The target is a thioredoxin family protein from Cyanobacteriota.

Target sequence: MENTTLIGRYAPDFELRGIDDSVHHLARYLEDLKLVGVVFMCNHCPYVGMYLERLKTIQATFQAQGFTLVGINSNDATQFPEDSFDQMKIFAAERQLNFPYLRDDTQDVARSFHAEKTPQVFLINHQSVICYGGGIDDDPQNGSTIPHRYLEDAILEILRGKAVSVTSGPAVGCSIKWRT

Starting antibody, heavy and light variable domains, each numbered sequentially from its own first residue: VH: DVQLQESGPSLVKPSQTLSLTCSVTGDSVSEDIWSWIRKFPGNRLEYMGYVNDVGHTYYNPSLKSRISITRDTSKNQYYLDLNSVTTEDTATYYCANIDIGYWGQGTLVTVSA VL: DIVLTQSPATLSVTPGNSVSLSCRASQSIYNYLHWYQQKSHESPRLLIKYAQFLESGIPSRFRGRGRGTRFRLSINSVETEDFGMYFCQQAYKLPYTFGGGTKLEIK

Predicted starting complex, target first:
Amino acid sequence: MENTTLIGRYAPDFELRGIDDSVHHLARYLEDLKLVGVVFMCNHCPYVGMYLERLKTIQATFQAQGFTLVGINSNDATQFPEDSFDQMKIFAAERQLNFPYLRDDTQDVARSFHAEKTPQVFLINHQSVICYGGGIDDDPQNGSTIPHRYLEDAILEILRGKAVSVTSGPAVGCSIKWRT
Amino acid sequence: DVQLQESGPSLVKPSQTLSLTCSVTGDSVSEDIWSWIRKFPGNRLEYMGYVNDVGHTYYNPSLKSRISITRDTSKNQYYLDLNSVTTEDTATYYCANIDIGYWGQGTLVTVSA
Amino acid sequence: DIVLTQSPATLSVTPGNSVSLSCRASQSIYNYLHWYQQKSHESPRLLIKYAQFLESGIPSRFRGRGRGTRFRLSINSVETEDFGMYFCQQAYKLPYTFGGGTKLEIK
């Protein structure tokens, strides 16, 4: 079995409509920011629900340092209408999402990132290079254990100009709902 | 497409361990969340816990340390062990992926001396 | 734990008439509410997920509504195959919880 990893490669560019009804370009984000975290997510995955507040905390913690998360919903909205663009707007308003949330209707962006899970994060530095790909941490239930904070640690390392020590933590999540 | 099937003993004596197997076809237990749910006489349903795609578990606090959920990805199966059972554990046990709505047929387990 | 209260406990109806079942949550669960049908000796069958979205293969006579703490399942023109138990389930916080059920029976 071959796992294809994009670590160290240039990120696929994308141009996607956001819930603000504007078009968002990865290249435009990278002109202005030091680091972008692309999060493949959906409205109703249990894992997205478990991690949502931690993702919002990461956004709030690092945004002033030239970082942003960019959420992408790639689920097939024909079979799963709860993931439609209109439902994304309702989700973001109710959950007070603090980062952009984009619709990948063709699923081309998810395929080009080789995304498999929601949530799954790819960190892209200002040189458009993928430096991290994987999960948020190893403690989805946010229990009493001491978690390995894969995503937060990678963000800190990149913003400090260091090499990422763990470039891929396991992505715990629901499978992306592909069109058939 | 996806099918789940419970198997194991239908009768367990008090203080013993109830052990059940869920066999999954049409999907992989190495992906998503796989749950155990039970239905008591009188139609009360209780969510017992899950094992996820990396082998981590959640257990309902109502079951305390009596429950264990494990998996074997090579057999595409996951398992329930419930220790120190009493007659109050008599129920129909279901395996399920409730995120996508697939449930097994259920297996009645009676705890009786 | 989030408590789901279903009412009525039993609903008797003549086929062809319409019915409505209620589920109330002890706290807001947004739209993280599923409806199941369970007939005797069968596993639960998912009808509606996230309060309003009909599962593939479920007849359009089933309709879900609600958000927050109050939810309803409606069945227009009940058919003989619709008799059985109906459960709501919240999928917002662990442990997930179920309502006590509504039995839909022929009158």

Every structure and every effect on binding described here is computed by a model, not measured in a laboratory.

## Candidate 1: light Y30N

Let us begin in CDR-L1. Light Y30 packs against E94 and R95 of the target, and the replacement is Y30N. Is the predicted binding of the antibody to the target lower or higher after light Y30N?

Prediction: Lower, and by a large margin, so the starting antibody remains the running best. The model no longer places the complex with confidence, which leaves no reliable new contacts to read. A likely reason is that asparagine is too small and lacks the aromatic ring that covered E94 and R95.

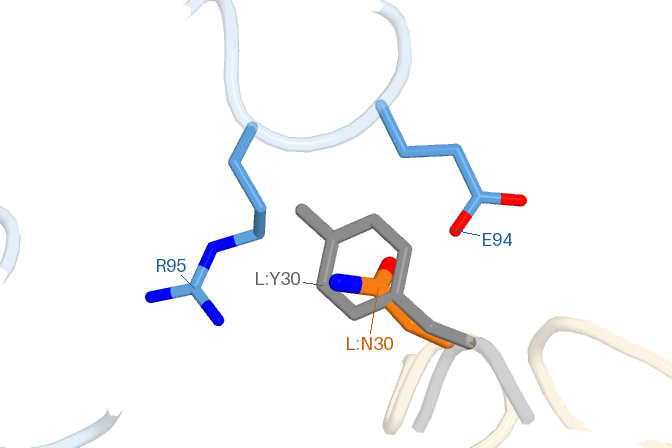
Light Y30N beside target residues E94 and R95, with the old side chain in gray, the new one in orange and the target in blue. Throughout, dashed lines are the polar contacts of just the one model drawn; the text goes by what most predictions agree on, which may be fewer bonds.

## Candidate 2: heavy I100Y

Now to CDR-H3. Heavy I100 makes only slight contact with target K177, and the replacement is I100Y. Is this variant worth synthesizing if the goal is tighter binding?

Prediction: Yes, likely worth it; predicted binding is clearly better, and this becomes the running best. Heavy Y100 now packs against K177, and heavy Y50 gains a hydrogen bond to Y47. Some contacts go the other way: heavy I33 no longer packs on P46, nor heavy D53 on V172. The gain probably reflects a large aromatic ring covering the lysine better than isoleucine does.

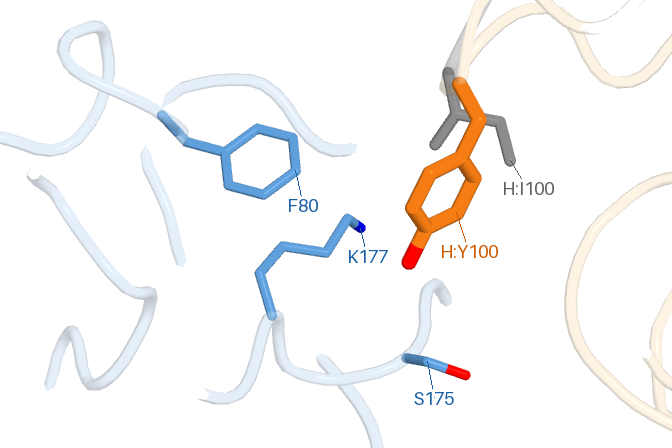
Heavy I100Y near target residues F80, S175 and K177.

## Candidate 3: light K49Y

Light K49 is a framework residue, yet it reaches the target and forms a salt bridge with E82. The replacement is K49Y. Is the variant a poorer binder than the running best?

Prediction: Yes, a much poorer binder, so the running best is unchanged. Again the model finds no arrangement it trusts, and the new contacts cannot be described. The plain inference is that tyrosine carries no positive charge to pair with the acidic E82.

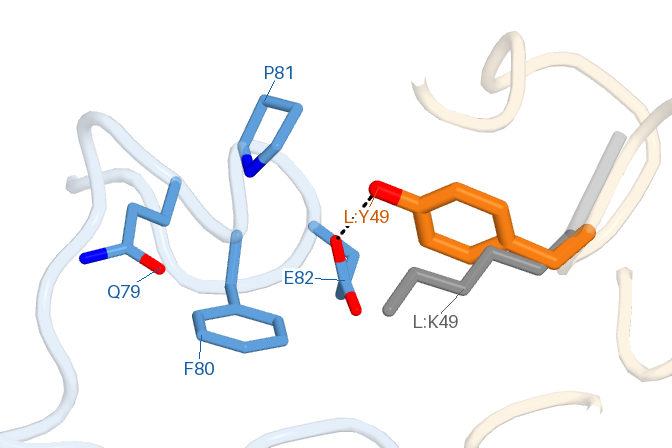
Light K49Y near target residues Q79, F80, P81 and E82.

## Candidate 4: heavy D53L + light N31H + light L94I

Three replacements arrive together. Heavy D53, in CDR-H2, forms a salt bridge with target K117. Light N31, in CDR-L1, makes slight contact with H44. Light L94, in CDR-L3, packs against M50. Does this variant still hold onto the target as well as before?

Prediction: No, it is expected to hold on far less well, and the running best stays. The complex has no dependable modelled position, so the fate of each contact is unknown. Losing the negative charge opposite K117 is a plausible contributor, but the three changes cannot be separated.

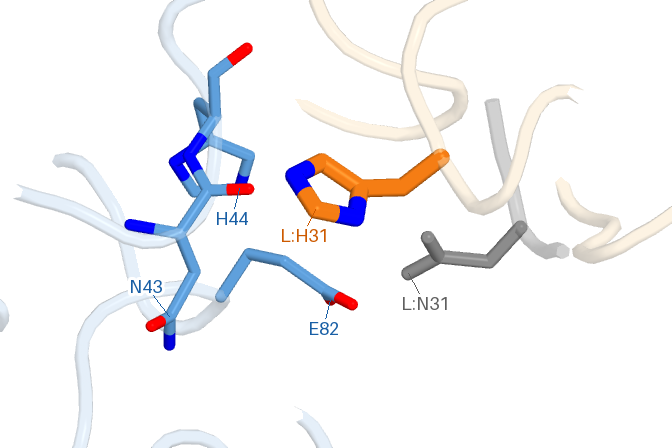
Light N31H near target residues N43, H44 and E82.

## Candidate 5: heavy N52S + light F53M

Heavy N52, in CDR-H2, both hydrogen-bonds to and packs on target Y47. Light F53, in CDR-L2, packs against P81, E82 and Q87. Would ordering heavy N52S + light F53M give a better binder than the running best?

Prediction: No, a worse binder, so neither replacement is kept. Heavy S52 still packs on Y47 but loses its hydrogen bond, while light M53 keeps all three of its neighbors. Elsewhere, heavy Y50 loses a hydrogen bond to Q141, although heavy D32 gains a salt bridge with K177 and heavy H56 packs on V172. The shorter serine may reach Y47 less well, but the pair was tested only together.

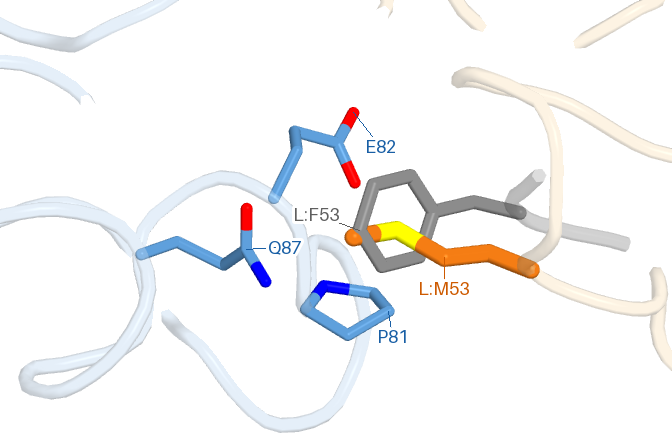
Light F53M near target residues P81, E82 and Q87.

## Candidate 6: heavy E31Q + heavy D99F + light Y50L

Heavy E31, in CDR-H1, forms a salt bridge with target K117. Heavy D99, in CDR-H3, lightly touches P46 and C174. Light Y50, in CDR-L2, hydrogen-bonds to the backbone of H44 and packs on H44 and E82. With all three replaced, is predicted binding lower or higher?

Prediction: Much lower, and the running best stands. The model cannot settle on a trustworthy complex. Two of the replacements remove useful features, the charge of E31 and the polar ring of light Y50, and either loss could matter; the test does not say which does.

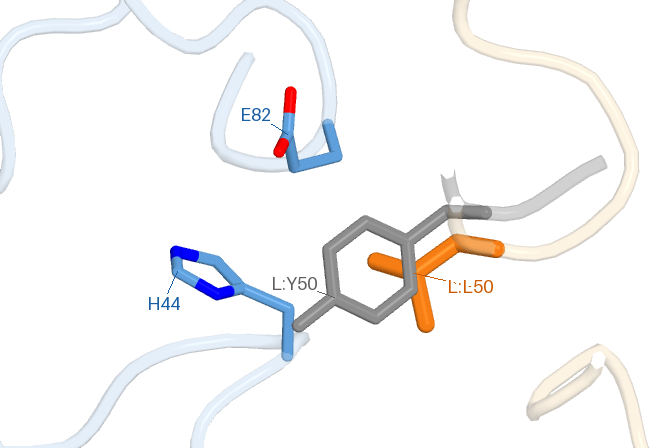
Light Y50L near target residues H44 and E82.

## Candidate 7: heavy Y50K + heavy Y58W

Both positions lie in CDR-H2. Heavy Y50 hydrogen-bonds to target Y47 and Q141 and packs on Y47; heavy Y58 packs on Q141. Is the variant with Y50K + Y58W worth synthesizing in search of tighter binding?

Prediction: No, it probably binds much worse, and the running best is kept. Heavy K50 only grazes Y47 and M50, and heavy W58 has no lasting contact with the target. A new hydrogen bond from the backbone of heavy E31 to S175 does not make up for this. Lysine lacks the ring that packed on Y47, a likely part of the loss, though the tryptophan may share the blame.

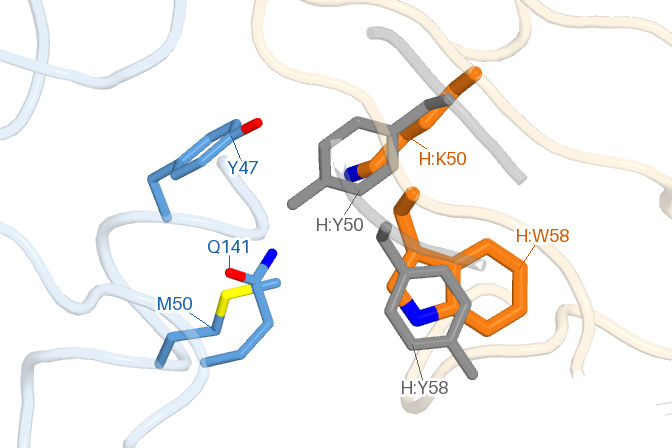
Heavy Y50K and Y58W near target residues Y47, M50 and Q141.

## Candidate 8: heavy Y50L + heavy Y100D + light F53R

Heavy Y50 still holds Y47 and Q141 in the running best. Heavy Y100 packs on K177, and light F53 on P81, E82 and Q87. Does replacing all three make a poorer binder than the running best?

Prediction: Yes, a poorer binder, so the running best does not move. Heavy L50 merely brushes Y47, and heavy D100 slightly touches F80 instead of packing on K177. Light R53 packs on P81 and forms a salt bridge with E82, but light K49 loses its own salt bridge with that same residue. Heavy V54 also leaves V172, while heavy H56 packs there and light Y96 packs on P46. The loss of two aromatic side chains from the heavy chain fits the result, without proving which replacement drives it.

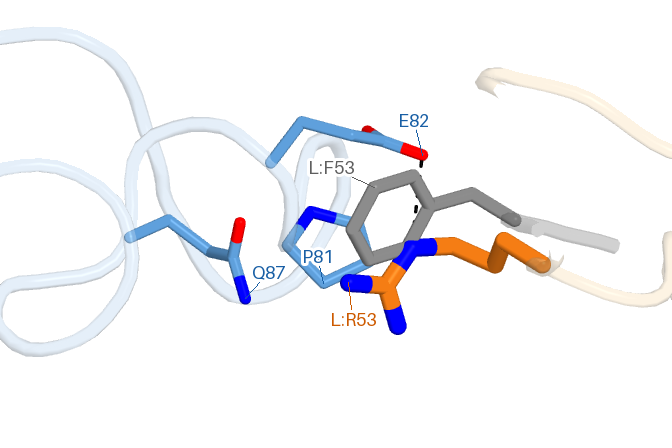
Light F53R near target residues P81, E82 and Q87.

## Candidate 9: light Y92F

Here is a single, small change in CDR-L3. Light Y92 lightly touches target R95, and Y92F removes only its hydroxyl group. Does the variant still hold onto the target as well as before?

Prediction: Yes, just as well, by the model's estimate; with no gain, the running best stays as it is. Light F92 makes the same slight contact with R95. The hydroxyl was probably contributing little here.

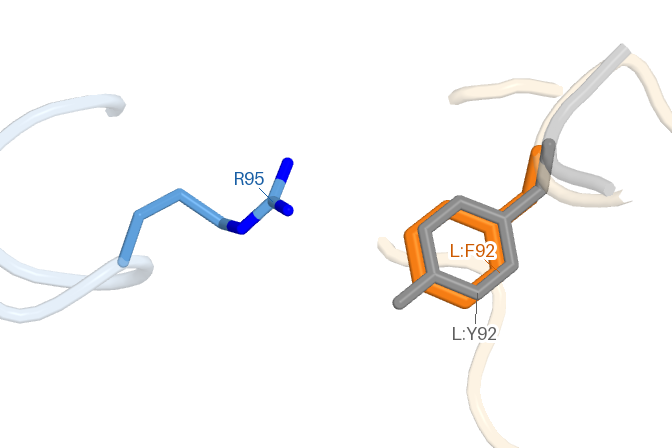
Light Y92F beside target residue R95.

## Candidate 10: heavy D32I + heavy Y58T + light N31Y

Heavy D32, in CDR-H1, hydrogen-bonds to the backbone of target S175. Heavy Y58 packs on Q141, and light N31 only skims H44. Would ordering this triple replacement give a better binder?

Prediction: No, a much worse binder, and the running best remains. No confident placement emerges from the model, so new contacts cannot be read. Isoleucine cannot make the hydrogen bond that the D32 side chain made, and threonine is much smaller than tyrosine. Either may contribute, but they are not tested apart.

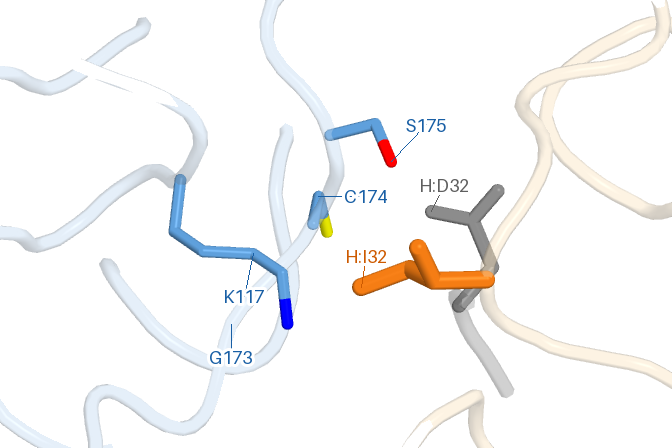
Heavy D32I near target residues K117, G173, C174 and S175.

## Candidate 11: heavy N52D + heavy D99E

Heavy N52 hydrogen-bonds to and packs on target Y47. Heavy D99 makes light contact with P46 and C174. Is predicted binding lower or higher after N52D + D99E?

Prediction: Higher, clearly so, and this pair becomes the running best. Heavy D52 keeps both contacts with Y47. Heavy E99 packs on H44 and C174 and forms a salt bridge with K177; light K49 also packs on E82. The longer acidic side chain at position 99 plausibly reaches the lysine where aspartate did not, although the two replacements share the credit.

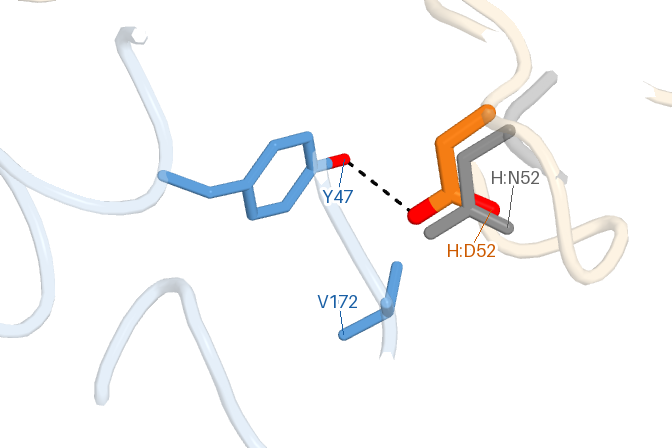
Heavy N52D near target residues Y47 and V172.

## Candidate 12: heavy H56R + light Q52E + light Y92F

Heavy H56, in CDR-H2, slightly touches target D138. Light Q52, in CDR-L2, does the same with Q87, and light Y92 with R95. Is this variant worth synthesizing for tighter binding?

Prediction: Probably not; computed binding looks unchanged, and the running best is retained. Heavy R56 does gain contact, packing on D138 and hydrogen-bonding to its backbone, while light E52 and F92 keep their slight touches. Why the added contact brings no benefit is not clear from the contacts alone.

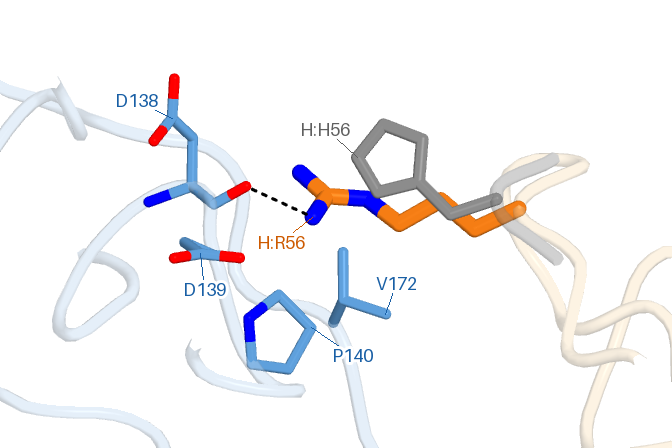
Heavy H56R near target residues D138, D139, P140 and V172.

## Candidate 13: heavy H56R

What if heavy H56R is made alone, again starting from histidine's slight contact with D138? Is the result a poorer binder than the running best?

Prediction: No, an equivalent binder, so the running best is not replaced. Heavy R56 hydrogen-bonds to the backbone of D138 and packs on P140. Meanwhile heavy D32 loses a hydrogen bond to S175, and heavy E99 no longer packs on C174. Perhaps these gains and losses offset one another.

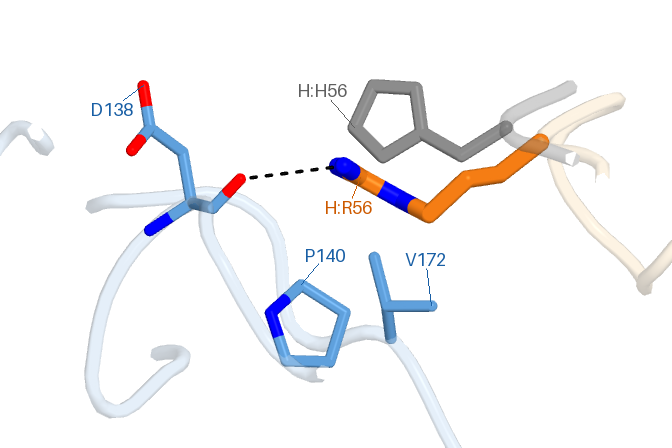
Heavy H56R, made alone, near target residues D138, P140 and V172.

## Candidate 14: heavy D32S + heavy Y58E + light Y30D

Heavy D32 hydrogen-bonds to both the side chain and the backbone of S175. Heavy Y58 packs on Q141, and light Y30 on E94 and R95. Does the antibody still hold on as well with all three replaced?

Prediction: No, it is expected to hold on far less well; the running best carries on. The modelled complex is too uncertain to yield contacts. Light D30 lacks an aromatic ring, as N30 did, and places a negative charge near E94, so it may well contribute. The other two changes could matter too.

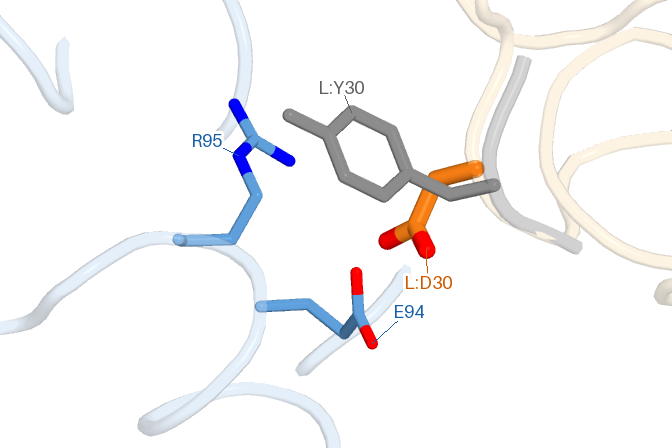
Light Y30D near target residues E94 and R95.

## Candidate 15: heavy I33T + heavy T57L + light Y92F

Heavy I33, in CDR-H1, packs on target Y47. Heavy T57, in CDR-H2, uses its backbone to hydrogen-bond to Q141, and light Y92 lightly touches R95. Would ordering this combination improve on the running best?

Prediction: No, a worse binder, so all three are dropped. Heavy T33 barely meets Y47. Heavy L57 keeps the backbone hydrogen bond, and light F92 its slight contact. Heavy E31 and D32 lose their hydrogen bonds to S175. Threonine's smaller, more polar side chain probably suits Y47 less well, though the leucine's effect is not isolated.

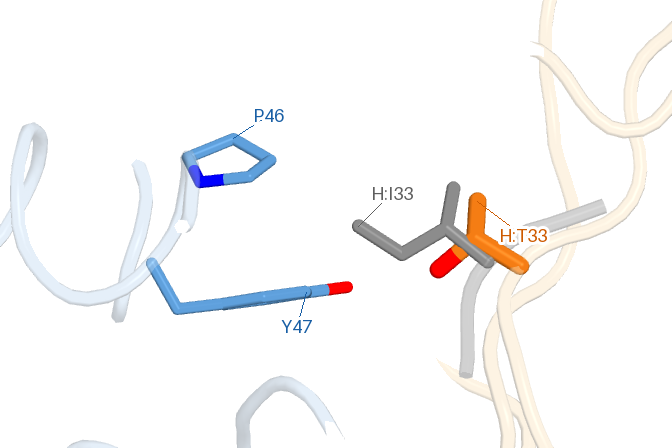
Heavy I33T near target residues P46 and Y47.

## Candidate 16: heavy S30T + heavy V54D + heavy Y58F

Heavy S30, in CDR-H1, has no stable contact with the target. In CDR-H2, heavy V54 packs on V172 and heavy Y58 on Q141. Is predicted binding lower or higher once these three are replaced?

Prediction: Higher, plainly, and the trio becomes the running best. Heavy D54 forms a salt bridge with K117, T30 slightly touches S175, and F58 retains only light contact with Q141. Heavy E31 now packs on C174 and S175, and heavy H56 on V172. In exchange, heavy D32 loses its hydrogen bonds to S175, and heavy Y50 its bond to Q141. The new charge pairing with K117 is a likely contributor, but the three were not tested apart.

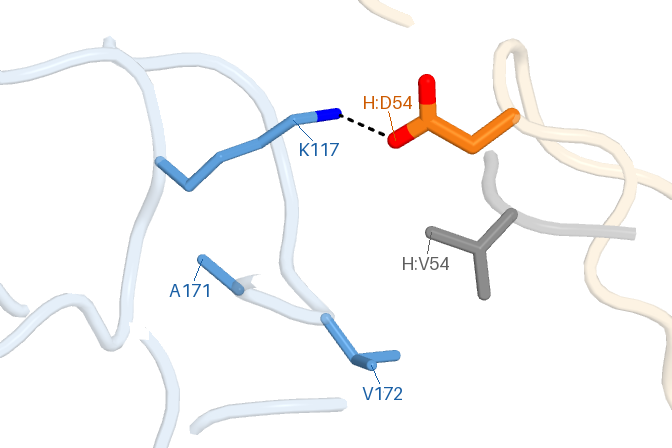
Heavy V54D near target residues K117, A171 and V172.

## What does this target want from a binder?

The last running best is the best overall. It carries heavy S30T + N52D + V54D + Y58F + D99E + I100Y, and its predicted binding is far better than that of the starting antibody.

Final antibody, heavy and light variable domains: VH: DVQLQESGPSLVKPSQTLSLTCSVTGDSVTEDIWSWIRKFPGNRLEYMGYVDDDGHTFYNPSLKSRISITRDTSKNQYYLDLNSVTTEDTATYYCANIEYGYWGQGTLVTVSA VL: DIVLTQSPATLSVTPGNSVSLSCRASQSIYNYLHWYQQKSHESPRLLIKYAQFLESGIPSRFRGRGRGTRFRLSINSVETEDFGMYFCQQAYKLPYTFGGGTKLEIK

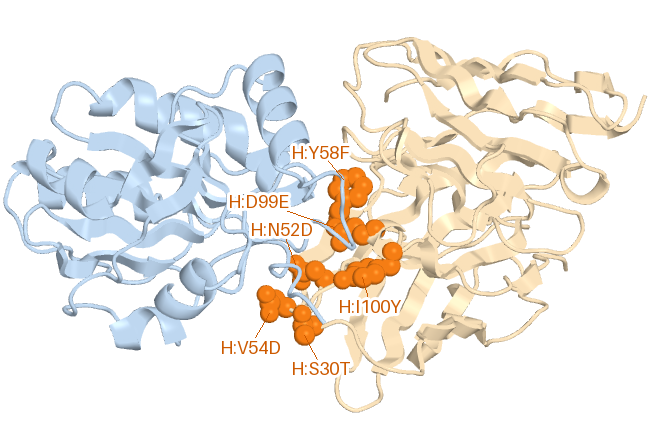
The whole final complex, with the target in pale blue, the antibody in pale orange and the changed side chains as orange spheres.

What do the predictions favor? First, acidic side chains facing the target's lysines. Heavy E31 and D54 pair with K117, and heavy E99 pairs with K177. Length seems to matter at position 99, where glutamate makes a salt bridge that aspartate did not.

Second, an aromatic residue at heavy 100. Tyrosine there packs on K177 and F80, and its benefit was seen on its own. Aspartate, tried in company, lost that packing.

Third, a firm hold on Y47. Heavy Y50 and D52 hydrogen-bond to it, and heavy I33 packs on it. Lysine or leucine at 50, serine at 52 and threonine at 33 all appeared in weaker candidates, though never alone.

Fourth, a light chain that keeps its rings and its positive charges. Y30 should stay aromatic beside E94 and R95, and K49 should stay basic opposite E82; single replacements at both were predicted to be very costly. R67 also pairs with E94. Y32 and Y50 meet H44, and F53 covers P81, E82 and Q87; keeping them is the cautious choice, since Y32 was never varied and the other two were changed only in groups.

Where is there freedom? Light Y92F and heavy H56R each leave predicted binding about the same. Heavy 58 accepts phenylalanine within a successful group, while tryptophan, threonine and glutamate appeared only in much weaker ones.

What should be avoided? Chiefly, stripping out light Y30 or the charge of light K49. More tentatively, avoid removing the acids at heavy 31 and 53 or trading heavy Y50 for a side chain without a ring. And new contacts alone are no guarantee: heavy R56 gained them without any predicted improvement.